# Shaping a minibinder against a CHAD domain-containing protein

The starting design is a 76-residue minibinder, two helices joined by a loop, lying against a largely helical CHAD domain-containing protein from Chromatiales.

Target sequence: MEPLTSSTLESLFNHGSRWLANLRRAKSARKRESVKALRQVILAARETAVYIRKLNDSDERDHDIERHLSLLWTEPGFCLEDLELKKLAKRCQIKGKHWADPGHYERSNIWQGKCWWN

Starting binder: MSKKSKEKLTRKEIIKQIFFRKQMIRILKLIIQYLEEIIELEDDKKERKKAKKELKDKKKELKIRKKDLKDIKKKL

Helix 1 supplies most of the interface. Binder F20, M24, I27, I31, Y34 and I38 follow a nonpolar strip running from target I52 through A49, A45 and I42 to L38. At one end, binder K16 and Q17 meet target D59 and N56; toward the other, binder D43, E47 and E54 pair with target K31, R39 and R46. All structures and binding changes here are computed predictions, unconfirmed by experiment.

## Trial 1: F20S and I27Y

Binder F20 rests on target I52 and N56, and binder I27 on target A45, T48, A49 and W117. With both swapped, predicted affinity decreases sharply. No reliable pose emerges. Serine probably leaves nonpolar surface uncovered, though tyrosine's bulk may also matter.

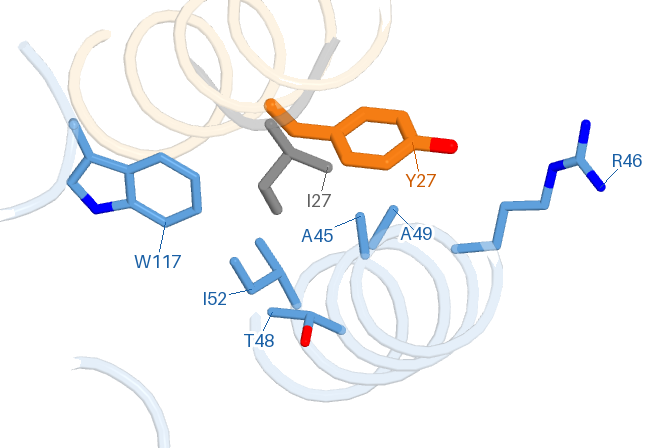
I27Y, overlaid on the earlier pose near target A45, T48 and A49, with the old side chain gray, the new orange and target residues blue. Dashes in these pictures mark polar contacts in a single prediction; the discussion ignores those that don't recur across predictions.

## Trial 2: I27V, Y34F and R65K

Binder I27 sits around target A45, binder Y34 contacts target L38, V41, I42 and L88, and binder R65 lies near the like-charged target R53. The modelled interface deteriorates. In a shifted pose, V27 loses target T48 and W117 but gains F13, F34 trades target L88 for L20, and K65 has no stable partner. The smaller side chains may fill the strip less well.

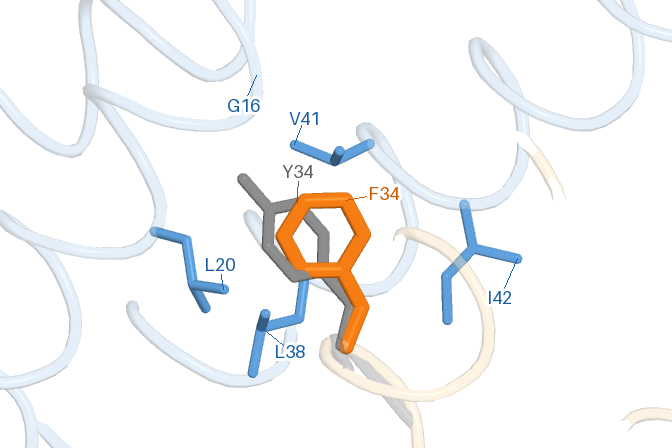
Y34F near target L20, L38, V41 and I42, with the old binder overlaid on the new pose.

## Trial 3: K16R and F20L

Binder K16 forms a salt bridge with target D59 and a hydrogen bond to the backbone of N56, which binder F20 also touches. Predicted affinity decreases greatly, and the binder cannot be placed with confidence. Both swaps preserve chemical class, suggesting that shape matters here.

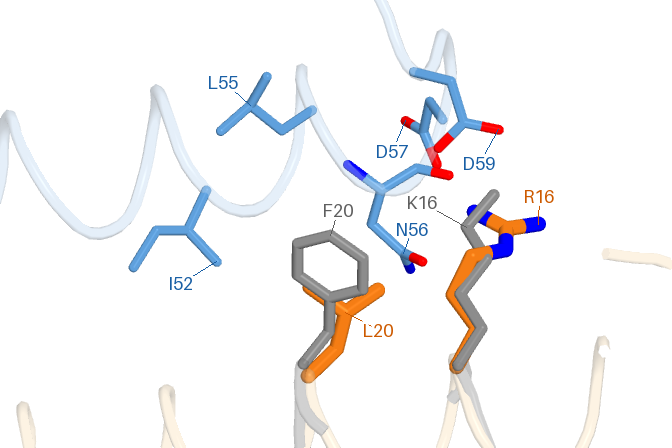
K16R and F20L, overlaid on the earlier pose near target I52, N56 and D59.

## Trial 4: Q17S and I27R

Binder Q17 hydrogen-bonds to target N56, while binder I27 occupies the middle of the strip. The swaps make the modelled interface deteriorate severely, leaving no dependable pose. Burying arginine's charge is probably costly, and serine may be too short for the hydrogen bond.

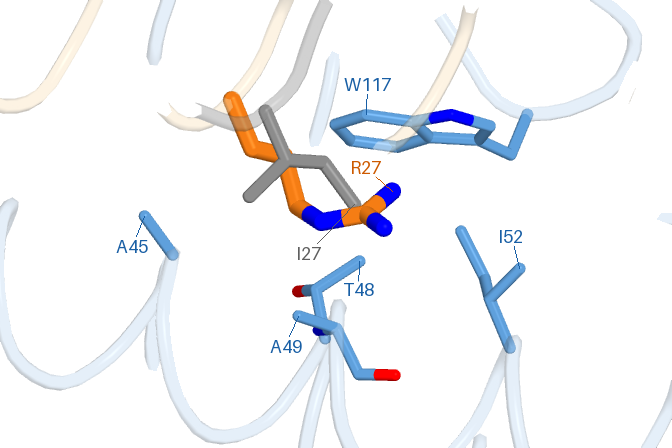
I27R with target A45, T48, A49 and W117.

## Trial 5: F19M and K22E

On helix 1, F19 leans on target W111, and binder K22 has no regular partner. Predicted affinity increases, and both swaps carry forward. M19 only grazes target G113, E22 stays free, and binder K16 loses target N56. These contacts do not explain the gain.

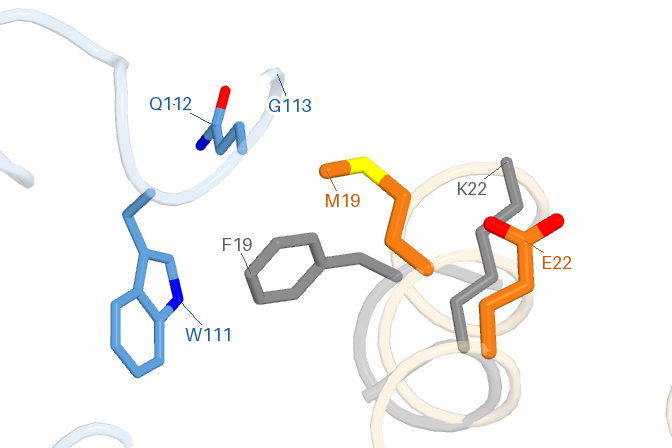
F19M and K22E with target W111, Q112 and G113.

## Trial 6: M19G, F20L and L41A

Binder M19 brushes target G113, binder F20 covers target I52, R53 and N56, and binder L41 skims the target helix around V35. Against the best design so far, the modelled interface deteriorates sharply. No trustworthy pose remains. Glycine may destabilize helix 1, while the other swaps remove packing surface.

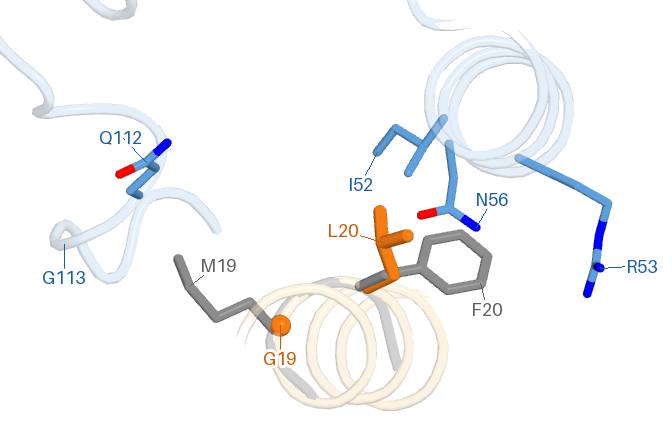
F20L and M19G, overlaid on the earlier pose near target I52, N56 and G113.

## Trial 7: F20L, L30V, E54F and I72W

Binder F20 covers target I52, R53 and N56, and binder L30 meets target W73. On helix 2, E54 grazes target R46, while binder I72 has no partner. Predicted affinity decreases. L20 keeps target I52 and N56, the other new residues make no lasting contact, and binder Q17 loses its hydrogen bond. Reduced packing at positions 20 and 30 is a plausible cause.

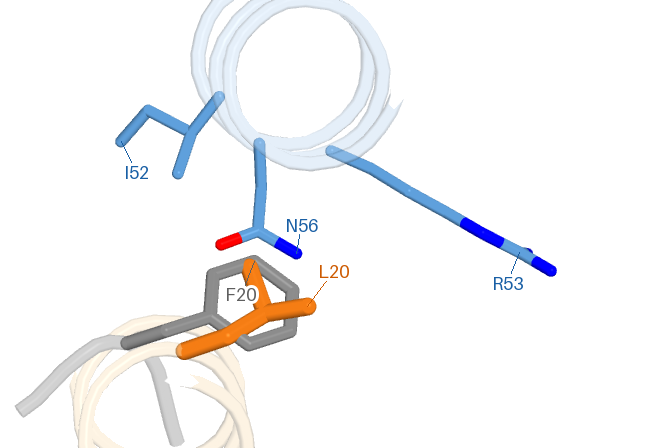
F20L beside target I52, R53 and N56.

## Trial 8: M19Y, L30I, Q33L and E37V

Binder M19 and E37 lightly touch target G113 and L38, respectively. Binder L30 contacts target W73, and binder Q33 hydrogen-bonds to target R91. The modelled interface improves, and all four swaps are kept.

The pose shifts: L33 settles on target L9 and V37 on target L38, while Y19 and I30 make only glancing contacts. Binder E40 pairs with target R24, although salt bridges to target R39 are lost. Broader nonpolar packing may explain the gain, but no swap is isolated.

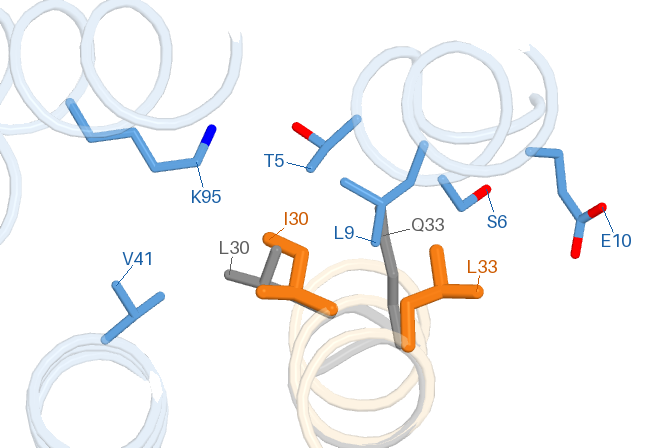
L30I and Q33L near target L9, V41 and K95, with the old binder overlaid on the new pose.

## Trial 9: F20H and I27Y

Binder F20 still covers target I52, R53 and N56, with binder I27 against target A45, T48 and A49. This pair of swaps decreases predicted affinity. H20 hydrogen-bonds to target N56 and Y27 reaches target W73, but binder Q17 and M24 lose target N56 and A49. Tyrosine can therefore fit, though the new contacts seem not to repay those displaced.

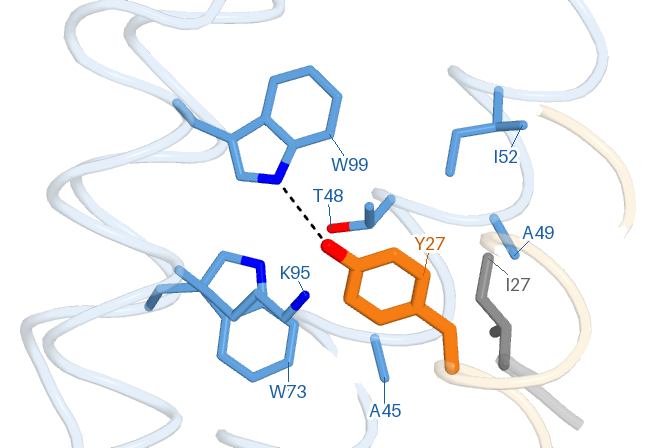
I27Y among target A45, T48, I52 and W73.

## Trial 10: Y34L, I38V, E54D and K73A

Binder Y34 and I38 cover the target helix from V35 to I42. Binder E54 skims target R39 and R46, and binder K73 is free. Predicted affinity is essentially unchanged, so the swaps are dropped. In a shifted pose, L34 contacts target L12, V41 and I42, and V38 retains target L38 and R39. Smaller nonpolar residues apparently suffice in this combination.

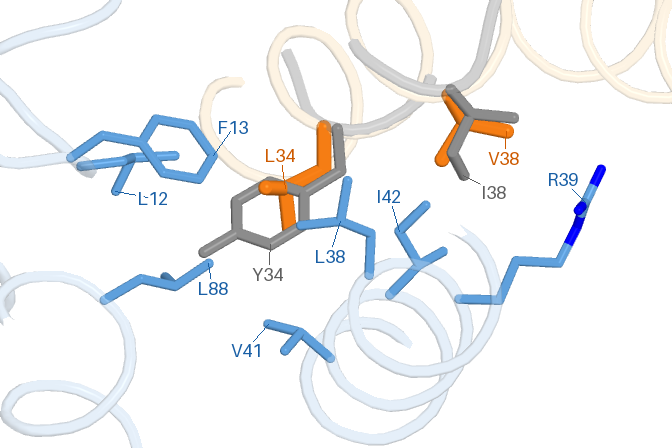
Y34L and I38V with target L12, L38, R39, V41 and I42.

## Trial 11: Y19F and E22K

Binder Y19 grazes target W116, and binder E22 has no steady partner. Restoring the starting residues leaves the modelled interface about as good, and neither is retained. F19 packs against target W111, G113, K114 and W116, while binder Q23 loses target I52. Contacts with this possibly flexible target segment may be worth little.

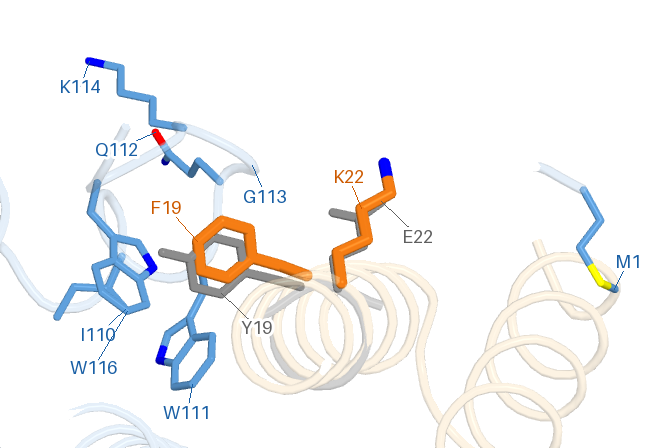
Y19F and E22K with target W111, G113, K114 and W116.

## Trial 12: Y19F and D43E

Binder Y19 lightly touches target W116, and D43, in the binder's loop, pairs with target K31. Predicted affinity holds roughly level, and the best design so far stands. F19 has no stable contact this time. The longer E43 keeps the salt bridge and hydrogen-bonds to target S28, suggesting that either acid serves here.

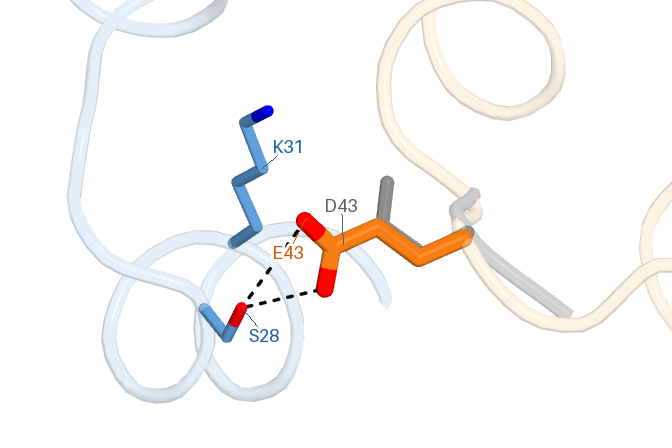
D43E beside target S28 and K31.

## Trial 13: Q17T, I38D and E47Q

Binder Q17 bonds to target N56, binder I38 lies on target V35, L38 and R39, and binder E47 brushes that same arginine. The modelled interface deteriorates greatly, with no convincing pose. Placing aspartate against nonpolar side chains is a likely cause, although losing the Q17 bond could contribute.

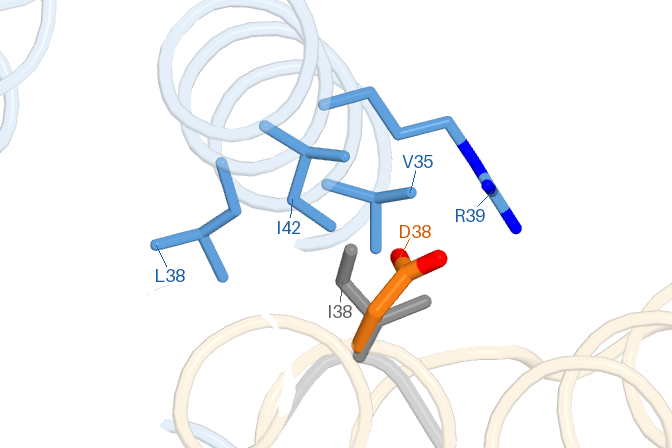
I38D, overlaid on the earlier pose near target V35, L38 and R39.

## Trial 14: F20I, Y34L, L41K and E42I

Binder F20 and Y34 cover the strip around target I52 and V41. Binder L41 contacts target L23 and R24, and binder E42 skims target V35. A large decrease in predicted affinity follows. The pose moves, I20 loses target I52 and R53, and K41 brings positive charge near target R24. Since Y34L is tolerated in trial 10, the lost ring and charge repulsion are likelier explanations.

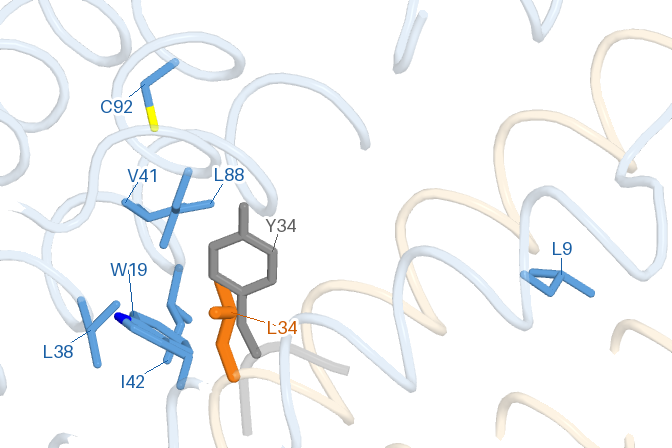
Y34L among target W19, L38, V41 and I42.

## Trial 15: R26D, K29E and E40D

Binder R26 and K29 just reach target P3, while binder E40 touches target L20 and pairs with R24. Predicted affinity increases, and all three swaps carry forward.

In the adjusted pose, D26 forms a salt bridge with target K95, D40 keeps target R24, and E29 is free. Binder I30 gains target W73, and binder Y34 meets target C92 and hydrogen-bonds to the L88 backbone. Better charge matching may help seat helix 1, though the swaps' contributions cannot be separated.

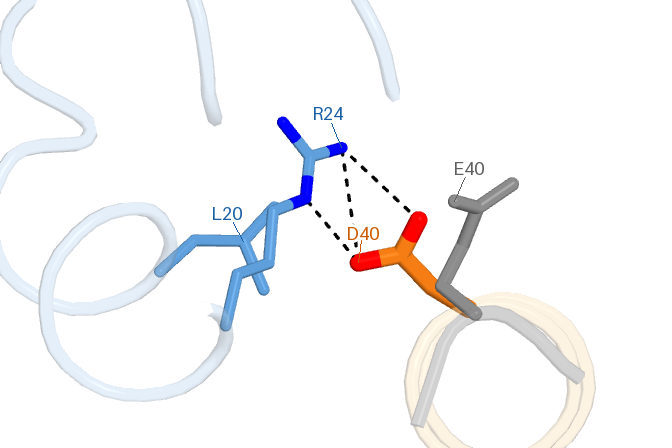
E40D beside target L20 and R24.

## Trial 16: S5P, L9M and E54Q

Binder S5 and L9, early in helix 1, have no lasting target contact, whereas binder E54 pairs with target R46. The modelled interface is about as good as before, and the swaps are not kept. None of the new residues engages the target, so that salt bridge appears dispensable.

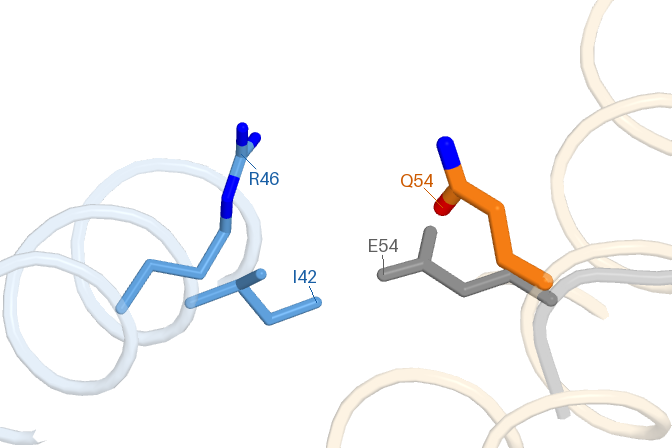
E54Q near target I42 and R46.

## Trial 17: Y19A, D26E and E42G

Binder Y19 now hydrogen-bonds to target E106 and rests on W116. Binder D26 and E42 pair with target K95 and R39. With these swaps, the modelled interface deteriorates sharply. E26 keeps its salt bridge and adds target W117, but A19 and G42 lose their partners. As the pose shifts, binder I30 and I31 leave target W73 and A45. Lost flanking contacts, or the longer acid, may unsettle the central packing.

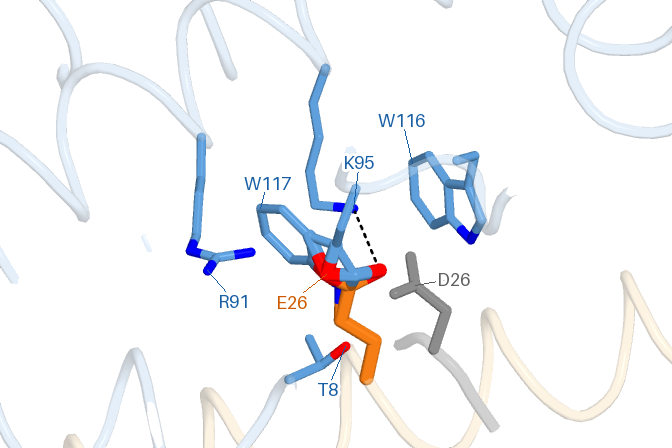
D26E with target K95, W116 and W117.

## Trial 18: Y19F, F20K, L33F and I38M

Binder Y19 contacts target E106 and W116, and binder F20 covers target I52, L55 and N56. Binder L33 meets target L12, and binder I38 rests on target L38 and R39. Predicted affinity decreases steeply.

In a shifted pose, K20 only hydrogen-bonds to target N56, F19 and M38 move to target H98 and V35, and F33 spreads across target L12, F13, W19 and L38. Binder K16 and Q17 lose their links to target D59 and N56. Losing the ring at position 20 probably contributes, and the bulkier F33 may displace the helix.

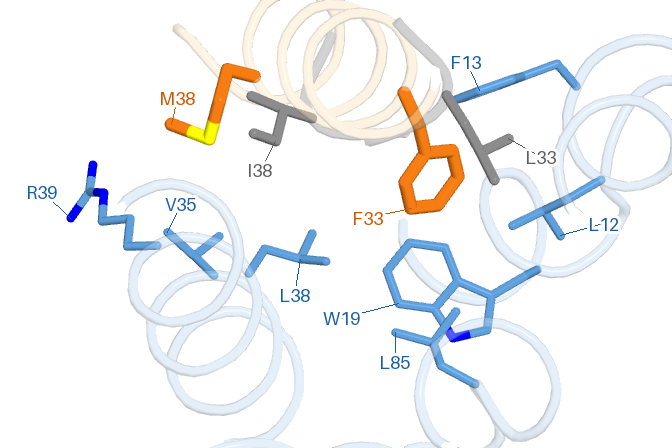
L33F and I38M among target L12, F13, W19, V35 and L38.

## What this target wants from a binder

The overall best design comes from trial 15, with predicted affinity far above the start. It carries F19Y, K22E, R26D, K29E, L30I, Q33L, E37V and E40D.

Final binder: MSKKSKEKLTRKEIIKQIYFREQMIDILEIIILYLEVIIDLEDDKKERKKAKKELKDKKKELKIRKKDLKDIKKKL

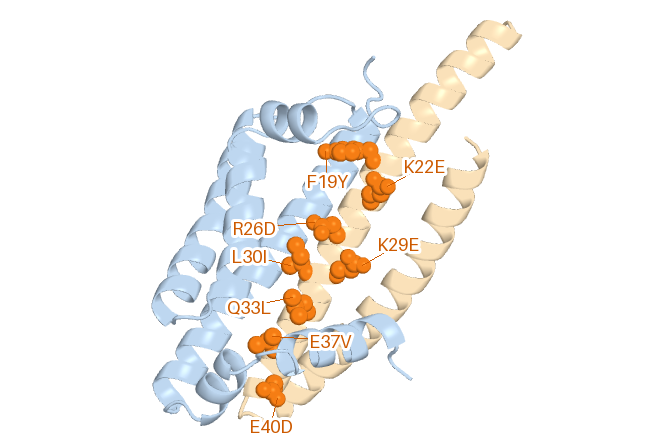
The final complex, with the target pale blue, the binder pale orange and side chains that differ from the start as orange spheres.

The predictions favor a continuous nonpolar face on helix 1. Binder F20, M24, I27, I31, Y34 and I38 cover the target strip from I52 to L38, widened by binder I30, L33, V37 and L41. Phenylalanine at 20 and isoleucine at 27 look safest: every variant replacing either fares worse, though always alongside other swaps. Positions 34 and 38 can accept smaller nonpolar residues.

Around this face, the predictions favor acids at binder positions 26, 40, 42 and 43, opposite target K95, R24, R39 and K31. Binder K16 and Q17 suit target D59 and N56, and binder Y19 suits target E106 and W116 in the final pose. The helix 2 salt bridge to target R46 seems optional.

The predictions disfavor combinations that put charge at binder positions 20, 27 or 38, place lysine near target R24, or cut position 19 down to alanine or glycine. New contacts appear most useful when they preserve the central packing.